Side-chain swaps in a minibinder against a putative bacterial ABC transport system ATP-binding protein

The binder covers a stretch of helices, loops and strands on its target, a putative ABC transport system ATP-binding protein from bacteria. This surface mixes aromatic and aliphatic side chains with several arginines and with backbone groups available for hydrogen bonding. The binder, 63 residues long, meets it with two helices.

Target sequence: MIELSAISRIFHMGDQEIRALDHIDLEIASGEYVSIMGPSGSGKSTLLNVIGLLDRPDSGRYQLDGRDVTDLSETEQARVRREKIGFVFQSFHLIPRLTAAENIELPLILTGISPAERKTRVDETLHAFNLSERARHRPAELSGGQRQRVAIARATILRPSALLADEPTGNLDHSIGAEVMALLENLHHAGTTLIIVTHDRELGLRAHRRIAMRDGQIVADER

Starting binder sequence: SREARRRELELVKQLYRYLLESYNDNVEAIKTAGGGELTDNERWRQLLIDALGQAENRIEELQ

All structures and outcomes here are computed rather than measured, with each ranking reflecting how a structure prediction model rates the interface. Each mutant is compared with the parent sequence, meaning the best design up to that point.

1. The first mutant has tyrosine in place of Arg5 and leucine in place of Trp44. In the first helix, Arg5 hydrogen bonds to the backbone of target Ile109, near target Arg118; in the second, Trp44 rests against target Phe89, His93 and Arg154. The mutant ranks worse and is set aside. Tyr5 engages target Ile109 and Gly112, while Leu44 retains only Phe89. Lost aromatic packing may be the cost, although the swaps are not separated here.

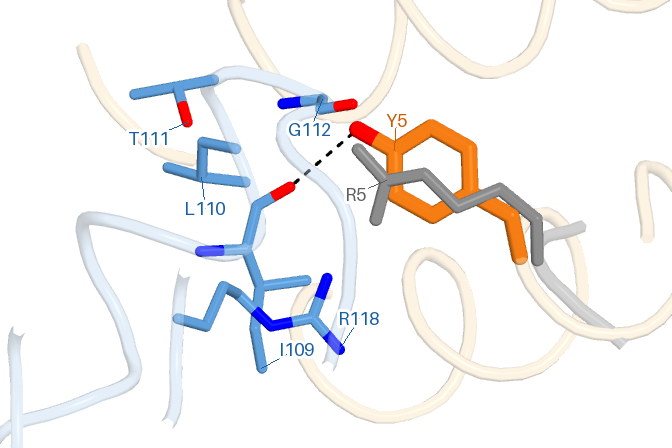
Tyrosine (orange) in place of Arg5 (gray), with target Ile109, Gly112, Arg118 and their neighbours in blue. Dashes in these pictures mark polar contacts in a single prediction; the discussion ignores those that don't recur across predictions.

2. Threonine goes in place of Asp40, which lies against target Phe89 and hydrogen bonds to Ser91, His93 and the Gln90 backbone. This ranks far worse. Thr40 touches Phe89 and His93 but forms none of those bonds, suggesting that this target loop needs acceptors that a carboxylate supplies and a lone hydroxyl cannot.

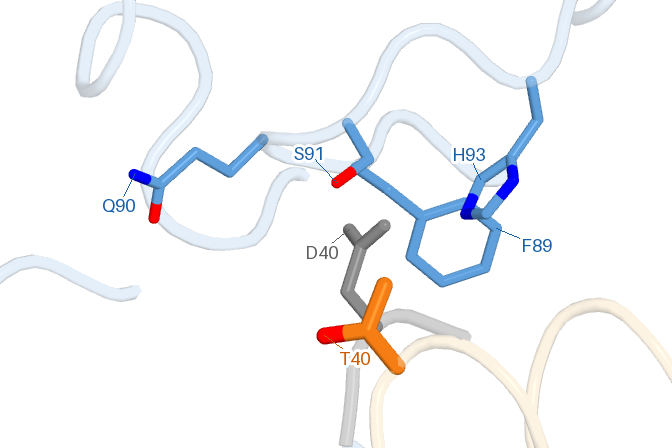
Threonine in place of Asp40, beside target Phe89, Gln90, Ser91 and His93.

3. Histidine in place of Glu37 accompanies threonine in place of Trp44. Glu37 contacts target Phe11 and Ser45 and hydrogen bonds to Thr46, while Trp44 covers the patch around target Phe89. The pair ranks far worse. The model cannot place the binder reliably, so no new contacts can be read; removing the large ring is a plausible but unproven cause.

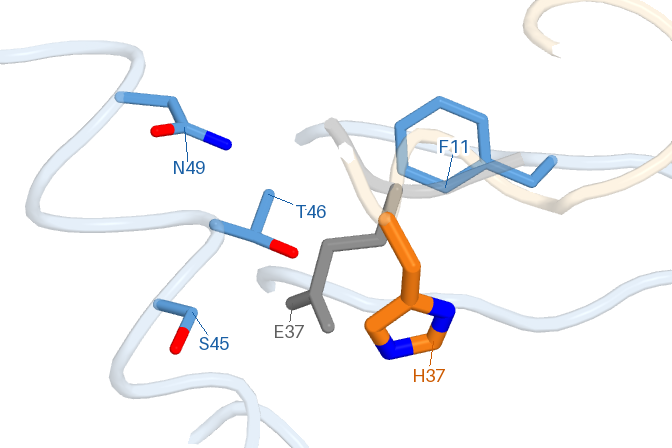
Histidine in place of Glu37, with target Phe11, Ser45, Thr46 and Asn49.

4. Phenylalanine in place of Tyr18 removes a hydroxyl from a first-helix residue that only grazes target Arg97. The ranking is about the same, and the parent sequence stays. Phe18 has no lasting contact with the target, so the hydroxyl appears to matter little in this pose.

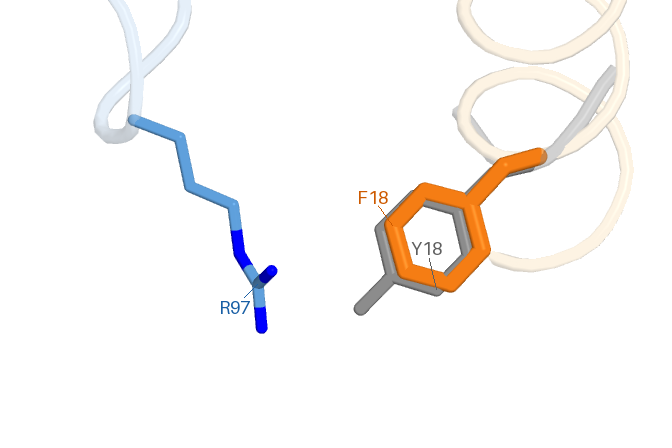
Phenylalanine in place of Tyr18, near target Arg97.

5. Tyrosine in place of Arg5 returns, now with aspartate in place of Glu37. The old residues hydrogen bond to target Ile109 and Thr46, respectively. This mutant ranks better and becomes the parent sequence. Tyr5 lies against target Ile109 and Gly112 and bonds to their backbones, whereas the shorter Asp37 finds no steady partner. The gain may come from the ring's packing and from removing a positive charge beside target Arg118, which would also implicate Leu44 in the first mutant.

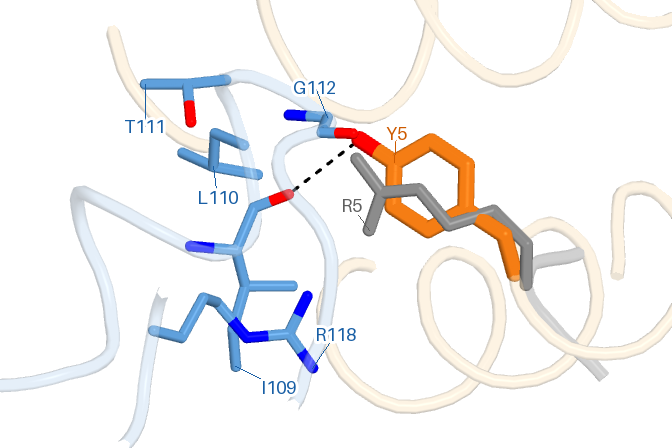
Tyrosine in place of Arg5, beside target Ile109, Gly112 and Arg118.

6. Arginine in place of Tyr5 is paired with phenylalanine in place of Trp44, altering the residues that cover target Ile109 and Gly112 and target Phe89, His93 and Arg154. The result ranks worse. Arg5 bonds to the target backbone at Ile109 and Thr111 but again sits near Arg118, and Phe44 keeps Phe89 and His93 without reaching Arg154. Either change could account for the decline.

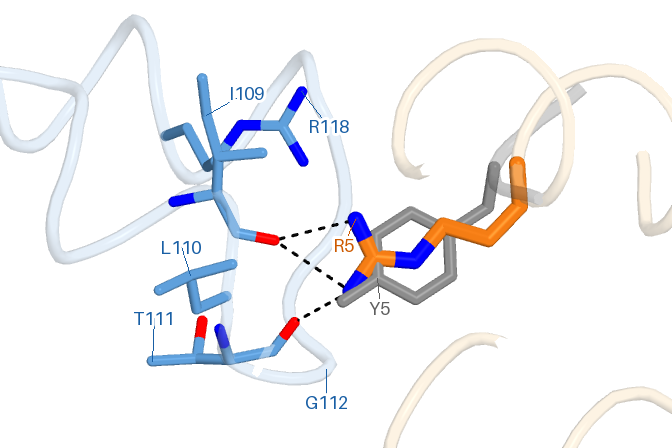
Arginine in place of Tyr5, with target Ile109, Thr111, Gly112 and Arg118.

7. Arginine in place of Tyr5 now stands alone, taking the ring away from target Ile109 and Gly112. It too ranks worse. Arg5 keeps a hydrogen bond to the Ile109 backbone, but lost packing and repulsion from target Arg118 probably count against it. The preceding decline therefore need not involve binder Phe44.

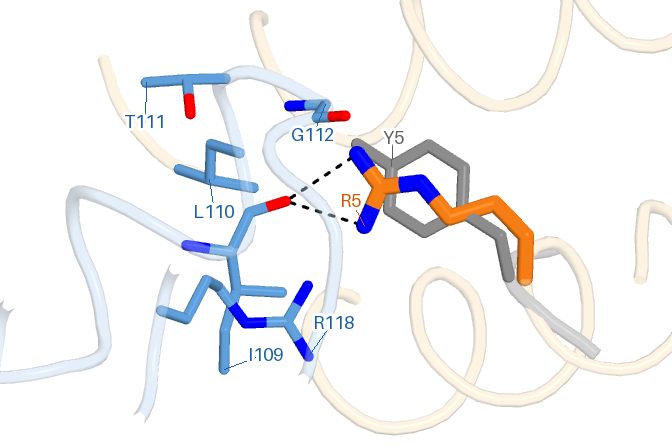
Arginine in place of Tyr5, near target Ile109 through Gly112 and Arg118.

8. The second helix receives histidine in place of Asp50 and proline in place of Arg58. Asp50 touches target Ala78 and forms a salt bridge with Arg81, while Arg58 bonds to the backbone of target Leu110 and Thr111. Together the swaps rank far worse, and no dependable pose emerges. Histidine gives up the negative charge and proline tends to disrupt helices, so both may contribute.

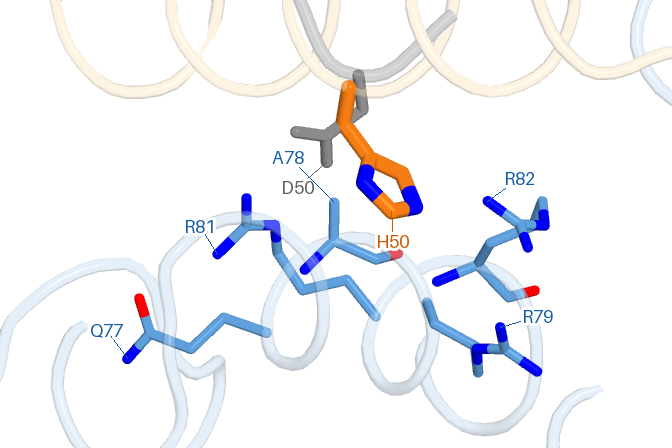
Histidine in place of Asp50, laid onto the parent's pose near target Ala78, Arg81 and Arg82.

9. This mutant carries glutamate in place of Leu15 and tryptophan in place of Gln54. Leu15 nestles against target Ile95 and Leu106; Gln54 lies along target Arg82 and Leu110, bonding to the latter's backbone. It ranks far worse. Glu15 forms a salt bridge with target Arg97, and Trp54 keeps the glutamine's partners while adding Thr111 and Leu158. These gains may fail to repay the loss of leucine from a hydrophobic patch, though the bulky tryptophan could also be responsible.

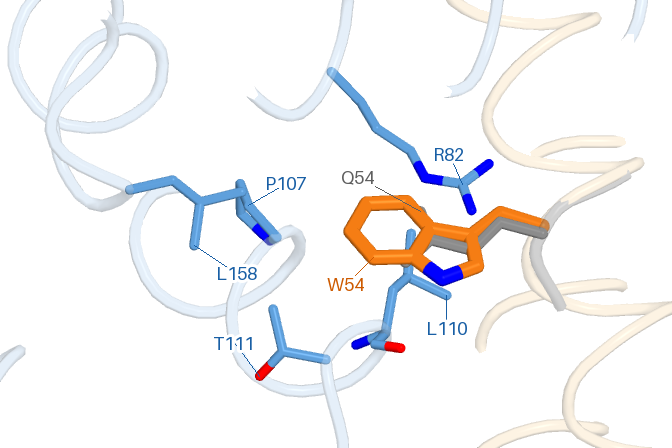
Tryptophan in place of Gln54, among target Arg82, Leu110, Thr111 and Leu158.

10. Threonine in place of Tyr5 and serine in place of Arg58 shorten residues that hydrogen bond to the target backbone between Ile109 and Gly112. The combination ranks far worse. Thr5 makes no steady contact, and Ser58 bonds to target Leu110 but no longer to Thr111. Short side chains seem unable to hold this stretch as fully, although each swap's share is unknown.

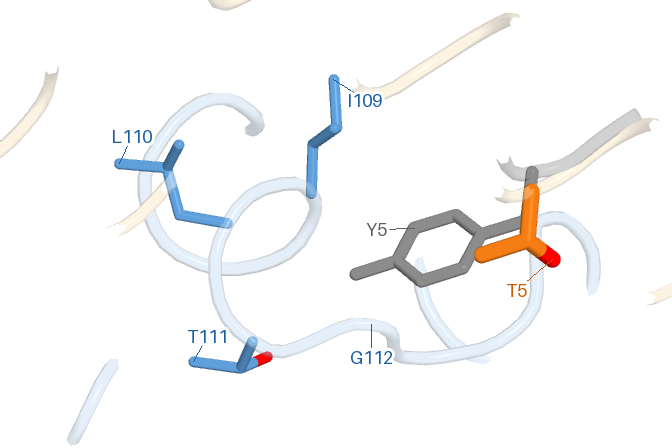
Threonine in place of Tyr5, with target Ile109, Leu110, Thr111 and Gly112.

11. Leucine in place of Tyr5 comes with glycine in place of Asp40. The tyrosine bonds to target Ile109 and Gly112, and the aspartate to target Gln90, Ser91 and His93. This mutant ranks far worse, and its position on the target is uncertain. Neither new residue has a side chain that can hydrogen bond, and glycine may also loosen the helix, a reading consistent with the single swaps at these positions.

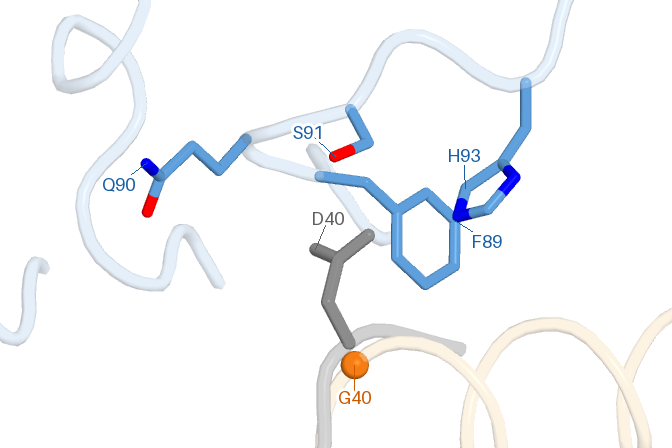
Glycine in place of Asp40, with target Phe89, Gln90, Ser91 and His93.

12. Arginine in place of Glu56 reverses the charge at a second-helix position with no regular partner on the target. The ranking is essentially unchanged, and the swap is not kept. Arg56 likewise stays out of the interface, which probably explains the indifference.

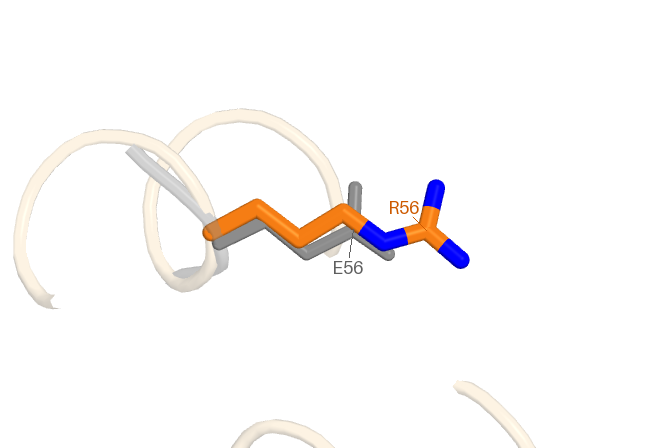
Arginine in place of Glu56, with no target residue near enough to draw.

13. Serine goes in place of Glu8, a first-helix residue that touches target Ile109 and forms a salt bridge with Arg118, though it also lies near target Glu105. The mutant ranks far worse. Ser8 only brushes Ile109, and binder Tyr5 also stops packing there. The glutamate's reach and ion pair evidently outweigh any repulsion from the nearby acid.

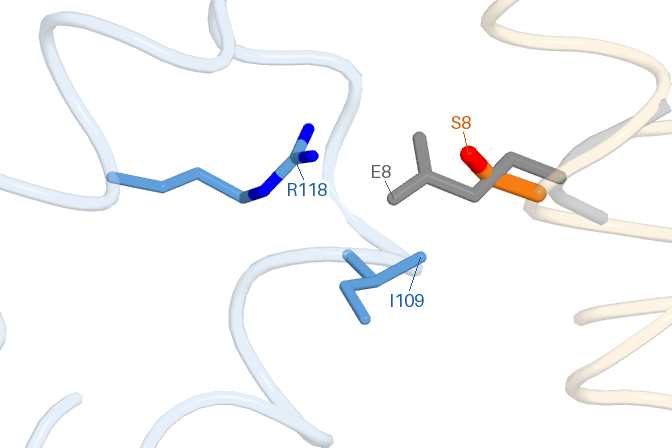
Serine in place of Glu8, beside target Ile109 and Arg118.

14. Glutamate in place of Asp37 is combined with arginine in place of Glu56; neither old residue has a steady target contact. The mutant ranks far better, and both swaps enter the parent sequence. Glu37 reaches target Phe11 and hydrogen bonds to Thr46, while Arg56 remains free. The pose shifts: binder Leu11 and Leu15 gain contact with target Ile109, Leu15 also meets target Leu98, and binder Tyr5 loses its backbone bonds and its packing on Ile109. Since Arg56 alone changes little, the longer acid is the likelier cause, perhaps through this repositioning.

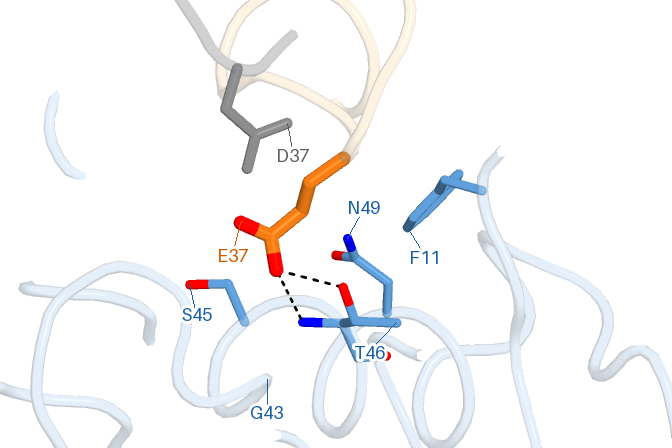
Glutamate in place of Asp37, with the old binder laid onto the new pose near target Phe11, Ser45 and Thr46.

15. Arginine is put in place of Leu38, a second-helix residue resting against target Asn49 and Leu54. This ranks better and is carried forward. Arg38 has no persistent target contact. Binder Asp40 and Arg43 gain hydrogen bonds to the backbones of target Gln90 and Ser45, respectively, while binder Glu37 loses its Phe11 contact and its bonds to Thr46. The helix may settle more favorably, but the contacts do not clearly explain the gain.

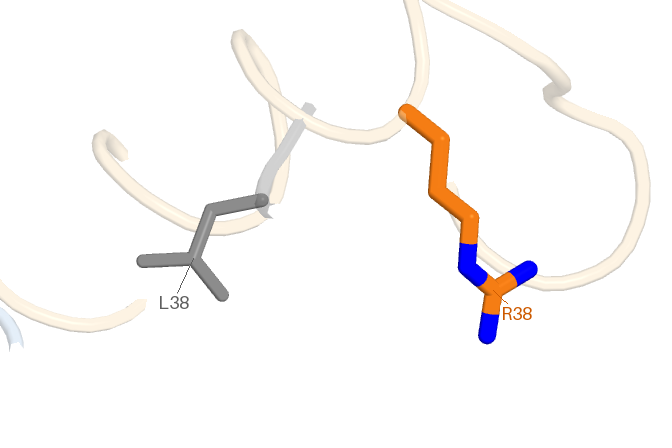
Arginine in place of Leu38, with the old binder laid onto the new pose and no target residue near enough to draw.

16. Arginine in place of Leu11 joins phenylalanine in place of Trp44. Leu11 touches target Ile109, and Trp44 now spans target Phe89, His93, Ile95 and Arg154. The mutant ranks about level with the parent sequence, which is retained. Arg11 forms salt bridges with target Glu102 and Glu105, while Phe44 keeps only Phe89 and His93. The ion pairs may offset reduced packing, or both swaps may be nearly neutral.

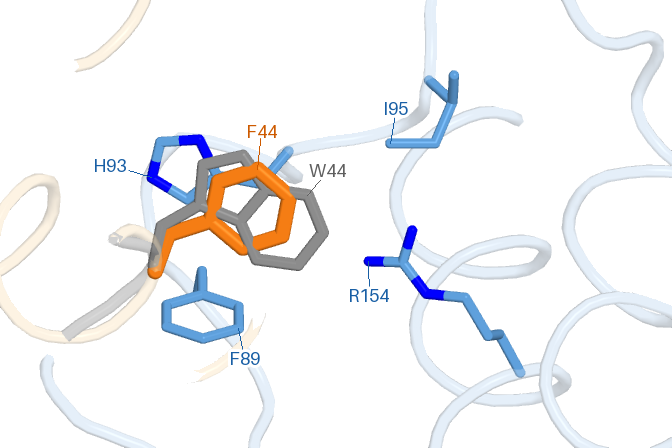
Phenylalanine in place of Trp44, among target Phe89, His93, Ile95 and Arg154.

17. Glutamine in place of Arg43 is tried with methionine in place of Gln54. Arg43 forms a salt bridge with target Asp166, bonds to Asn49 and the Ser45 backbone, and touches Leu54 and Phe89; Gln54 lies against target Arg82 and Leu110. The ranking hardly moves, and neither swap is adopted. Gln43 hydrogen bonds to Asn49 and Asp166 and still touches Leu54 and Phe89, while Met54 preserves its predecessor's packing. Both appear to be adequate substitutes.

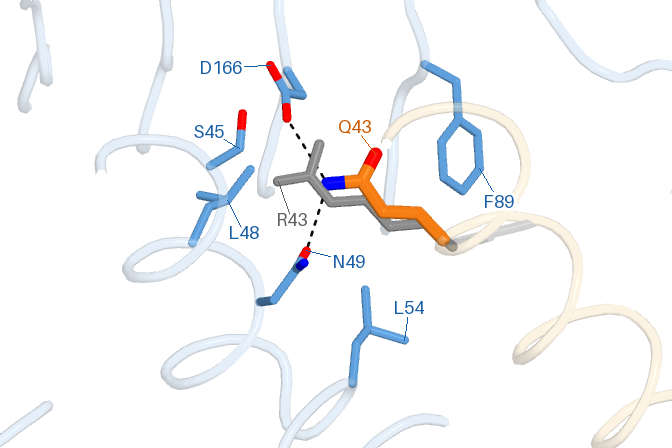
Glutamine in place of Arg43, with target Ser45, Asn49, Leu54, Phe89 and Asp166.

The best design overall is mutant 15, which ranks far better than the start and has a confidently predicted interface. It carries tyrosine in place of Arg5, arginine in place of Leu38 and arginine in place of Glu56, with position 37 back at glutamate.

Final binder sequence: SREAYRRELELVKQLYRYLLESYNDNVEAIKTAGGGERTDNERWRQLLIDALGQARNRIEELQ

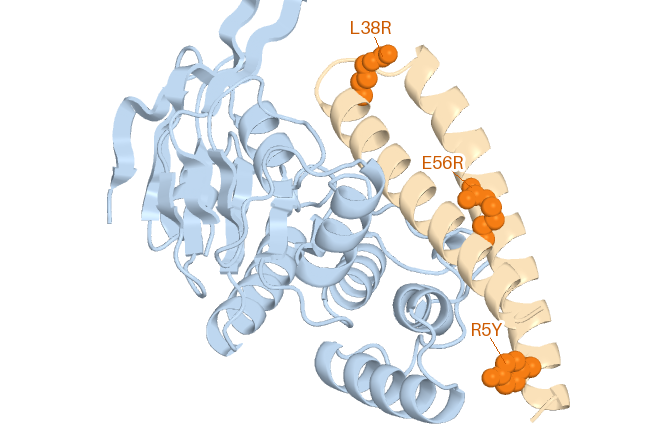
The final complex, with the target pale blue, the binder pale orange and side chains that differ from the start as orange spheres.

On the binder's first helix, the predictions favor glutamate at position 8, paired with target Arg118, and tyrosine over arginine at position 5. Binder leucines 11, 15 and 19 cover the hydrophobic surface of target Ile95, Leu98, Leu106 and Ile109, while binder Tyr18 and Glu21 meet target Arg97.

On the second helix, they favor aspartate at position 40 for the target loop around Ser91, and an aromatic ring at 44, which joins binder Leu47 against target Phe89. Binder Gln46 and Asp50 meet target Arg81, and binder Arg58 lies against target Leu110 and Gly112. Position 43 appears to accept a long hydrogen-bond donor, and 54 a flexible side chain such as glutamine or methionine. Glutamate at 37 and arginine at 38 are preferred, possibly for their effect on the pose.

The clearest things to avoid for predicted binding are small neutral replacements for binder Glu8 or Asp40, and arginine at position 5 beside target Arg118. Paired swaps also caution, less decisively, against a nonaromatic residue at 44, a charge at 15, great bulk at 54, loss of the acid at 50, and proline or serine at 58.